Redesigning a nanobody against a RelE/ParE family toxin, one trial at a time

The target was a type II toxin-antitoxin system toxin of the RelE/ParE family, from Lachnospiraceae, and the sequence shown may be only one domain of it: MNYKIVYSPVAVADMGQAWDEIYEASVDFDIADNYIADLRAKLKTVSKCPKTGERLYYEGIFTGIYYVSHKKYSAFYRIRDGRIEVGRVLYNRSEHISIVIKSMDEE
The binder was a nanobody, a single antibody domain, and it started as: QVQLQESGGGLVQAGGSLRLSCVASGRIYSTDLMVWFRQAPGKERKFVAAIALSVTNYAESVKGRFTISRDNAKNTVHLQMNSLKPEDTAVYYCHSEPDSTDAEYWGKGTQVTVSS

The two are predicted to dock like this:
Amino acid sequence: MNYKIVYSPVAVADMGQAWDEIYEASVDFDIADNYIADLRAKLKTVSKCPKTGERLYYEGIFTGIYYVSHKKYSAFYRIRDGRIEVGRVLYNRSEHISIVIKSMDEE
Amino acid sequence: QVQLQESGGGLVQAGGSLRLSCVASGRIYSTDLMVWFRQAPGKERKFVAAIALSVTNYAESVKGRFTISRDNAKNTVHLQMNSLKPEDTAVYYCHSEPDSTDAEYWGKGTQVTVSS
């Protein structure tokens, strides 16, 4: 079964921010473009079996949120109604778990 | 049009290795999703591994044992299967979903049989 990948408006903005941060660090358009392309490709690789993504745990309990990572960025998603609903794309250093849960649970 | 042809299946003892190949006769771009599925008799077709660009994903049951790779110059996708188990016995199918179309392409499959 092929799950459709849907990006929320916040996730689209997050990817734009990620692109800017990668460009600022590399000063290279191709590096930034390829990085985002690879992150999107990582999401495509789970589209046939979305539960193969990493599971996000909070205090030892599965949150119902999955993620994939490419280098230092992670894309966080839920599986709903035959879709992969990407809610956030964040730099994966330190304590982003509460931010992800808060922003994706309000849906 | 894309036609997919799998090869490399066969009979192997548990613990052995096989390398499957899927050759495409048509344009396959590095951004296209390429997938291996497998189907045991009387069972549903199940996801095995996927590749797009340089990134990969695996079913939990094969992670660490199987490796998907792509040779863009030869328009070929490979599945290296190591530490094979009887549970891996199935027909293995190559599948492609080009980004630029709604088309889905399937190979005819190659039989892998792992004896104990």

Both chains are numbered sequentially from their first residue, so the nanobody positions do not follow an antibody numbering scheme. Everything here was computed, not measured: the structures are models, and the outcomes are predictions of binding read from a model's score for the interface.

The site on the target was mostly helical, running from Ala37 and Asp38 through Ala41, Lys42, Lys44, Thr45, Val46 and Ser47 to Thr52. Strand residues Glu54 and His70 and loop residues Asn2, Lys48 and Cys49 completed it. Three lysines gave it a good deal of positive charge, while their long carbon chains offered greasy surface as well.

In the starting model, all three binder loops took part. From CDR1, Leu33 and Val35 lay against the lysines. From CDR2, Ala50, Ala52, Leu53, Val55, Thr56 and Asn57 followed the helix. From CDR3, His95, Glu97 and Asp99 reached polar partners. Framework residues Phe37 and Phe47 covered Lys48, with Phe47 also meeting Cys49 and Thr52. This design was the first reference, and each trial edited whichever design was the reference at the time.

1. The first trial combined Ile51Leu + Ala52Tyr + Glu104Trp. In the reference, the binder's Ala52 in CDR2 sat against the target's Ala41, while Ile51 and Glu104 made only slight contact with target Thr45 and Lys48. The triple edit was predicted to bind far more weakly, so the reference stayed. The model settled on no reliable placement, which leaves no new contacts to read. Tyr is much larger than Ala, and crowding at position 52 is one possible reason, but the trial cannot separate the three edits.

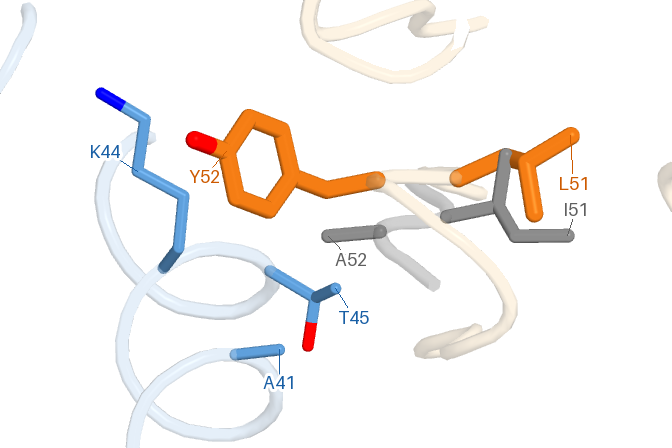
Ala52Tyr and Ile51Leu near target residues Ala41, Lys44 and Thr45, with the old side chains in gray, the new ones in orange and the target's residues in blue. Only one of the repeated predictions is pictured each time, with dashes for its possible hydrogen bonds; the description keeps to bonds found in a majority of the models.

2. Next came a single edit in CDR2, Asn57Leu. The binder's Asn57 was busy: its side chain hydrogen-bonded to the backbone of target Thr45 and to Thr52, and it also packed against Thr45 and Val46. The edit was computed to be strongly unfavorable, and the reference was kept. No dependable pose came back. Leu is close to Asn in size but cannot form hydrogen bonds through its side chain, so the loss of those two bonds probably mattered.

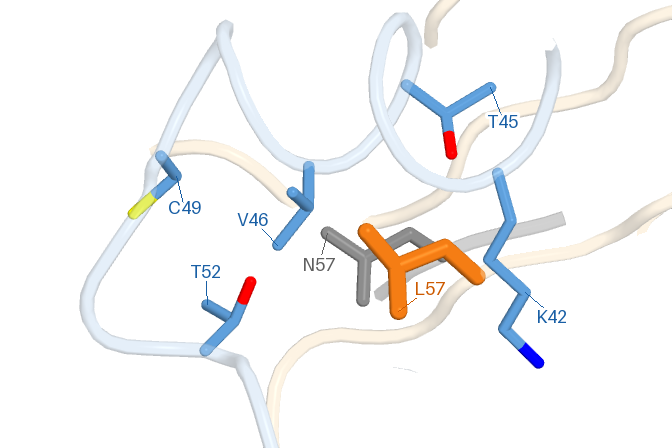
Asn57Leu near target residues Lys42, Thr45, Val46, Cys49 and Thr52.

3. The same position was then given an aromatic residue, Asn57Tyr, against the same reference and the same set of contacts with target Thr45, Val46 and Thr52. This variant ranked far lower, and the reference did not change. Again the model offered no trustworthy placement. Tyr can hydrogen-bond, so polarity alone may not be enough here; its much larger ring probably did not suit the space Asn had filled.

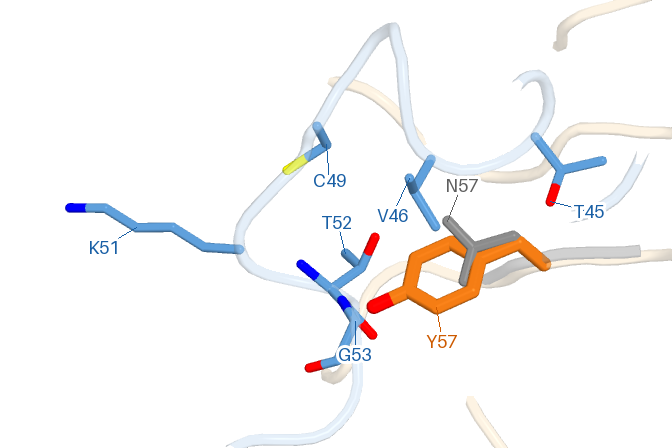
Asn57Tyr, laid onto the pose of the earlier design, near target residues Thr45, Val46, Cys49, Lys51, Thr52 and Gly53.

4. Trial 4 returned to CDR2 position 52 with one edit, Ala52Phe. The old Ala52 packed its small side chain against target Ala41. Binding was predicted to be greatly diminished, and the edit was not carried forward. No pose could be relied on. With only one residue changed, the effect belonged to this edit, and the likeliest reason is bulk: a large aromatic ring replaced a single methyl group.

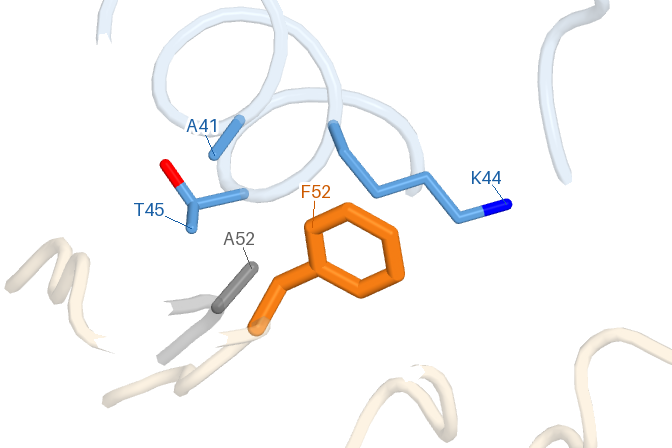
Ala52Phe near target residues Ala41, Lys44 and Thr45.

5. The fifth trial moved to CDR1 with Leu33Thr. The binder's Leu33 lay against target Lys44 and Lys48. The variant was inferior by the score, a plain loss rather than a collapse, and the reference stayed. Thr33 made only light contact with Lys44. Elsewhere, the binder's Ser54 gained a hydrogen bond to target Asp38, while the backbone hydrogen bond from Thr31 to Lys44 disappeared. Thr is smaller and more polar than Leu, so it probably covered less of the lysines' carbon chains.

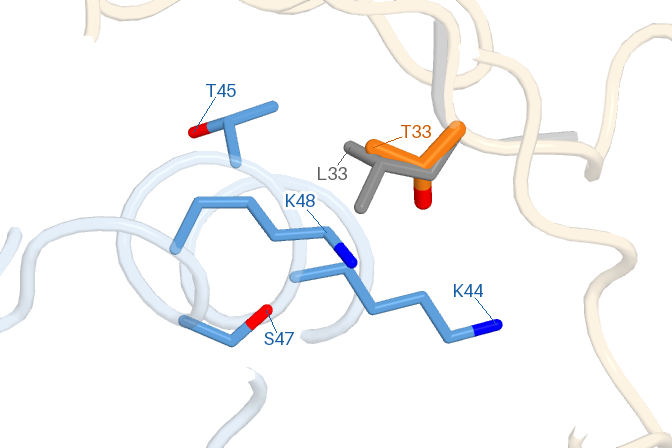
Leu33Thr near target residues Lys44, Thr45, Ser47 and Lys48.

6. Ser54Thr was a modest edit in CDR2. In the reference, the binder's Ser54 only grazed target Asp38. The predicted binding was essentially unchanged, and the reference was retained. Thr54 met Asp38 just as lightly as Ser had. Both side chains are small and carry a hydroxyl, which fits with so little happening.

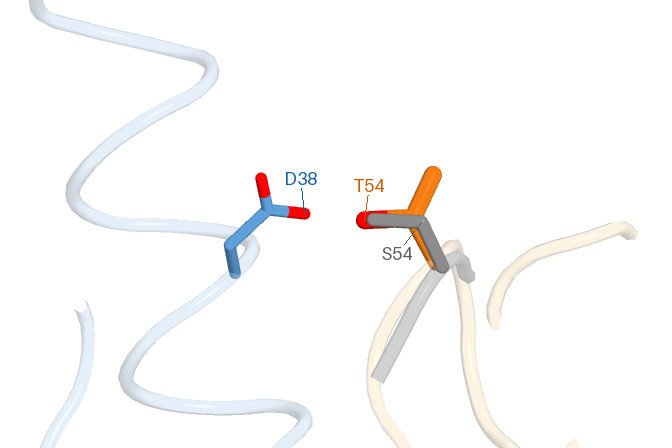
Ser54Thr near target residue Asp38.

7. Tyr58Glu put an acidic residue near the end of CDR2, where the old Tyr58 had brushed target Thr52. The score barely moved, and the edit was not adopted. Glu58 kept no lasting contact with the target. In CDR3, though, the binder's Glu97 now packed on target Asn2, and Glu104 formed a salt bridge with Lys48. Those gains brought no overall predicted benefit, and the contacts do not say why.

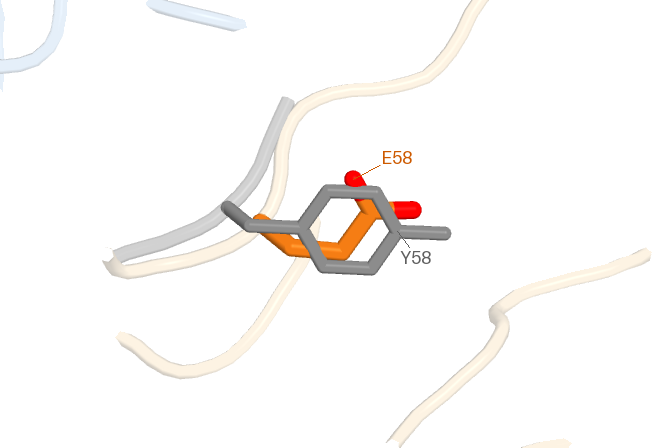
Tyr58Glu, with no target residue close enough to be drawn.

8. Trial 8 tested Ala50Thr, at the start of CDR2. The binder's Ala50 packed on target Thr45. This edit was predicted to bind far more weakly, leaving the reference in place. The model found no convincing pose. Thr is only somewhat larger than Ala, but it is also more polar, and either difference could have been poorly tolerated against Thr45.

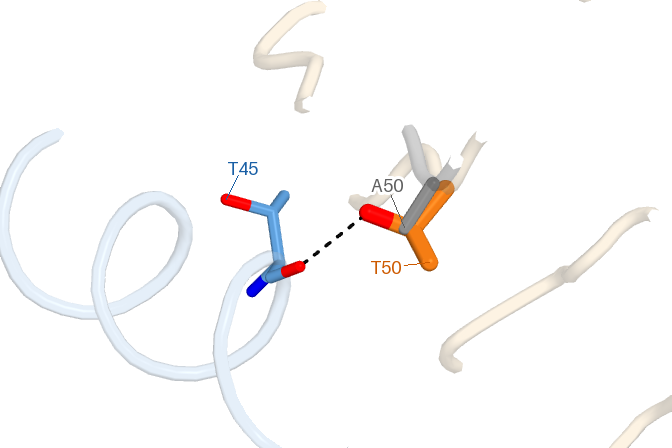
Ala50Thr near target residue Thr45.

9. Met34Asn changed a CDR1 residue that had no steady contact with the target. It was predicted to boost binding, and the design carrying Asn34 became the reference. Asn34 did not touch the target consistently either. The differences lay elsewhere: the binder's Ser54 gained a hydrogen bond to target Asp38, and Ala52 lost its packing on Ala41. The new hydrogen bond may have helped, but the contacts do not show how position 34 brought it about.

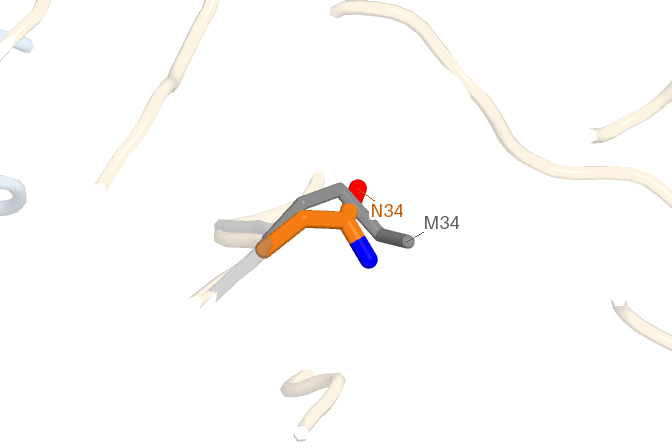
Met34Asn, with no target residue close enough to be drawn.

10. On the new reference, Val35Leu enlarged a CDR1 side chain that packed on target Lys48. The variant ranked lower by a plain margin, and Val35 was kept. Leu35 still packed on Lys48, so the listed contacts do not account for the drop. The extra bulk may have fitted less well, but that is only a guess.

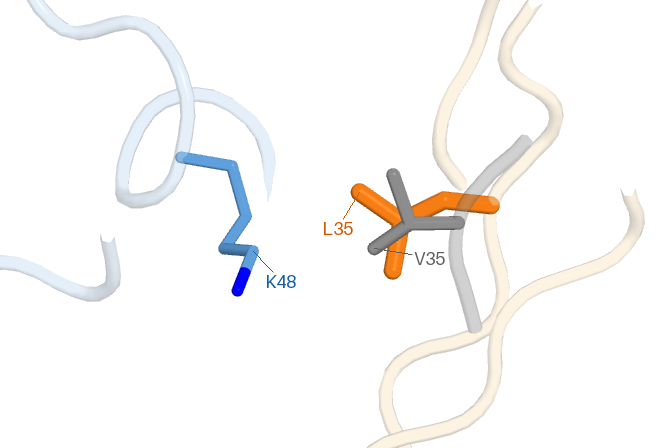
Val35Leu near target residue Lys48.

11. Position 54 came up again with Ser54Asn. By now, the binder's Ser54 was hydrogen-bonded to target Asp38. The edit was computed to be neutral, and the reference was unchanged. Asn54 made the same kind of bond to the same residue. Since both side chains are small, polar and able to hydrogen-bond, one could plausibly stand in for the other.

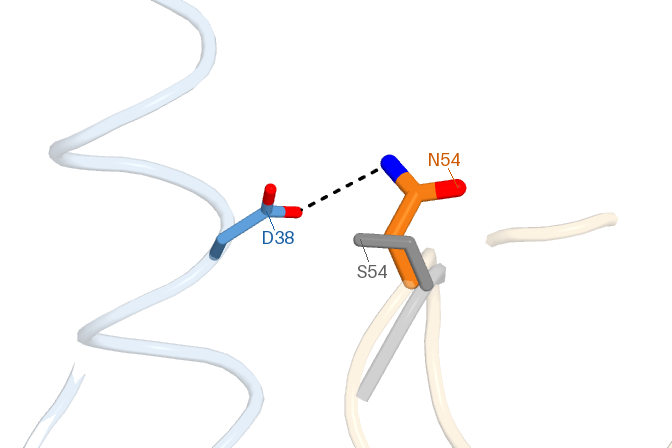
Ser54Asn near target residue Asp38.

12. Thr31Ala trimmed a side chain in CDR1. Here the binder's contact was a hydrogen bond from the backbone of Thr31 to target Lys44, not one from its side chain. The edited design was predicted to bind more tightly, and it became the reference. Ala31 kept the backbone bond, as it could without the hydroxyl. That explains why nothing was lost, but not why the score improved.

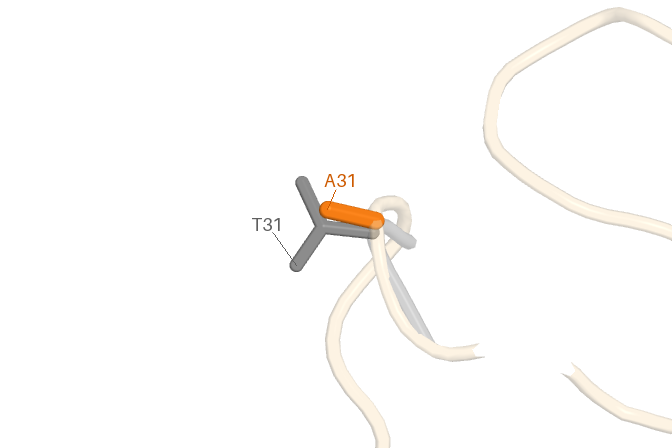
Thr31Ala, with no target residue close enough to be drawn.

13. This trial joined Leu33Ile + Val35Thr + Tyr58Asp. In the reference, the binder's Leu33 packed on target Lys44 and Lys48, Val35 packed on Lys48, and Tyr58 lightly touched Thr52. Together the edits were predicted to weaken binding greatly, and none was carried forward. No reliable pose emerged. Val35Thr swapped a greasy side chain for a more polar one, which may have weakened the cover over Lys48, but the share of each edit is unknown.

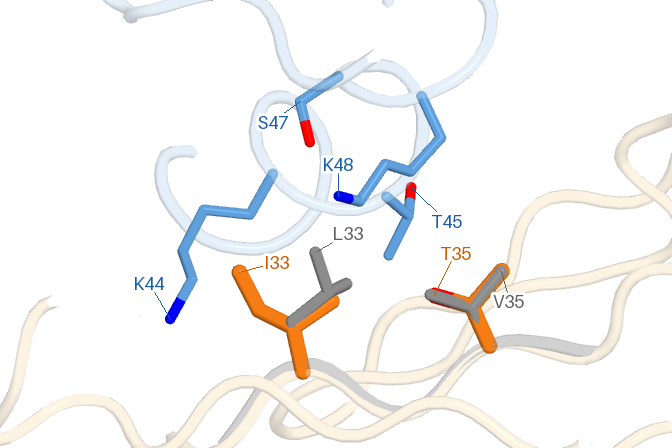
Leu33Ile and Val35Thr, laid onto the pose of the earlier design, near target residues Lys44, Thr45, Ser47 and Lys48.

14. Another triple followed: Tyr58Phe + Ala59Val + Asp99Glu. The binder's Tyr58 touched target Thr52 lightly, Ala59 had no steady contact, and Asp99 in CDR3 formed a salt bridge with Lys44. The combination was superior by the score, and all three edits entered the reference. Phe58 and Val59 both made light contact with Thr52, while Glu99 only grazed Lys44. The gain came despite the loss of a salt bridge. A little more greasy surface near Thr52 may have contributed, but no single edit can take the credit.

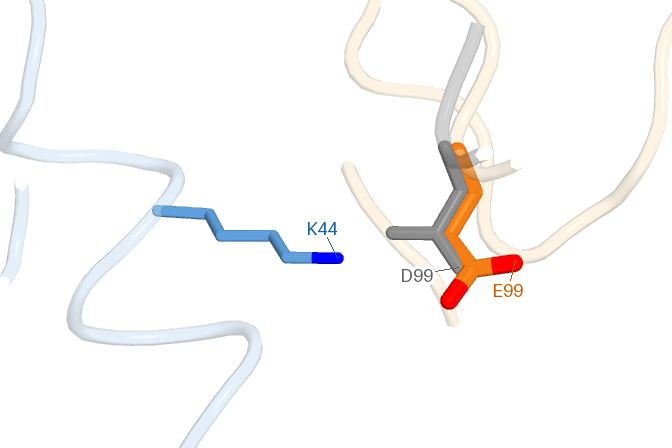
Asp99Glu near target residue Lys44.

15. Glu99Trp then replaced that new acidic residue with a large aromatic one. The binder's Glu99 had been in slight contact with target Lys44. The variant was predicted to bind more weakly, and Glu99 remained. Trp99 held no steady contact with the target, although the binder's His95 gained a hydrogen bond to Lys48. Trp has no negative charge to offer a lysine, which may be part of the reason.

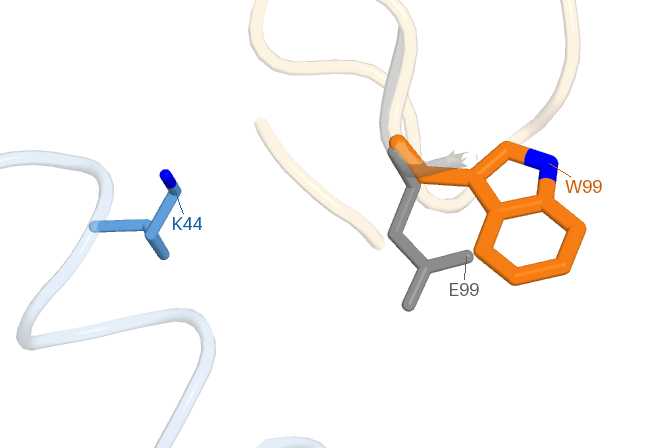
Glu99Trp near target residue Lys44.

16. Val35Asp + Thr56Lys + Phe58Leu spanned two loops. The binder's Val35 packed on target Lys48, the backbone of Thr56 hydrogen-bonded to Lys42, and Phe58 lightly touched Thr52. Together these edits were computed to be highly unfavorable, and the reference held. The binder settled in a different pose, where Asp35 and Lys56 had no steady contact and Leu58 just reached Lys42. Adding a positive charge at 56, beside a lysine, could have been one cause, but the trial does not isolate it.

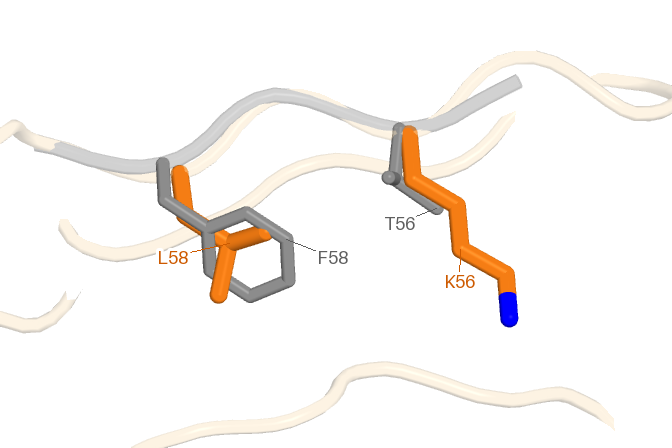
Thr56Lys and Phe58Leu, with the old binder laid onto the new pose and no target residue close enough to be drawn.

17. Trial 17 combined Ala50Leu + Asn57Gln + Glu97Gln. The binder's Ala50 packed on target Thr45. Asn57 made its hydrogen bonds to the Thr45 backbone and to Thr52 and packed on Thr45 and Val46, and Glu97 formed a salt bridge with Lys48. The variant ranked far lower, so the reference stood. No credible placement was found. Gln97 has no charge for a salt bridge, and both Leu50 and Gln57 are larger than what they replaced; any of these could have hurt.

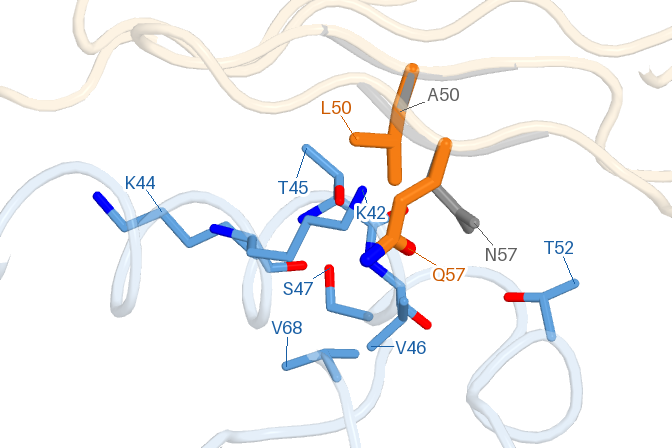
Asn57Gln and Ala50Leu, laid onto the pose of the earlier design, near target residues Lys42, Lys44, Thr45, Val46, Ser47, Thr52 and Val68.

The best design overall was therefore the one from trial 14, carrying Thr31Ala, Met34Asn, Tyr58Phe, Ala59Val and Asp99Glu. It was predicted to bind far more tightly than the starting design, and its modelled interface was a confident one: QVQLQESGGGLVQAGGSLRLSCVASGRIYSADLNVWFRQAPGKERKFVAAIALSVTNFVESVKGRFTISRDNAKNTVHLQMNSLKPEDTAVYYCHSEPESTDAEYWGKGTQVTVSS

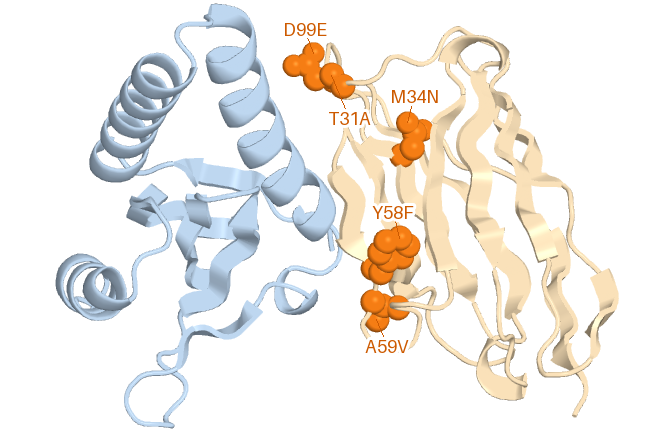
The whole final complex, with the target in pale blue, the binder in pale orange, and the side chains that differ from the start as orange spheres.

What, then, did this target want from a binder? The predictions favor small side chains along CDR2 where it meets the helix. Ala50 faced target Thr45, and even Thr was too much there. Ala52 did not tolerate Phe. Asn57 looked like the most demanding position: Leu and Tyr each failed alone, and Gln failed in company, so both the amide and its compact size seem to matter. At position 54, facing Asp38, Ser, Thr and Asn scored alike, so a small polar residue is enough.

Over the target's lysines, the predictions favor greasy side chains of the right size. Leu33 was better than Thr, and Val35 better than Leu. More polar choices at 35 appeared only in groups that failed, so the case against them is suggestive. Phe37, Phe47, Leu53 and Val55 also lined the final interface, but they were never varied.

Charge calls for more caution. Glu97 kept its salt bridge with Lys48 in the final model and was altered only within a failing group. An acidic residue at 99 was favored over Trp, yet the best design had only light contact there. A lysine at 56, near the target's own Lys42, is best avoided on present evidence, though it too was tested only in company.

Finally, some predicted gains came from residues that barely met the target, such as Asn34 and Ala31. The predictions favor holding the tight CDR2 contacts fixed and looking for improvements around them.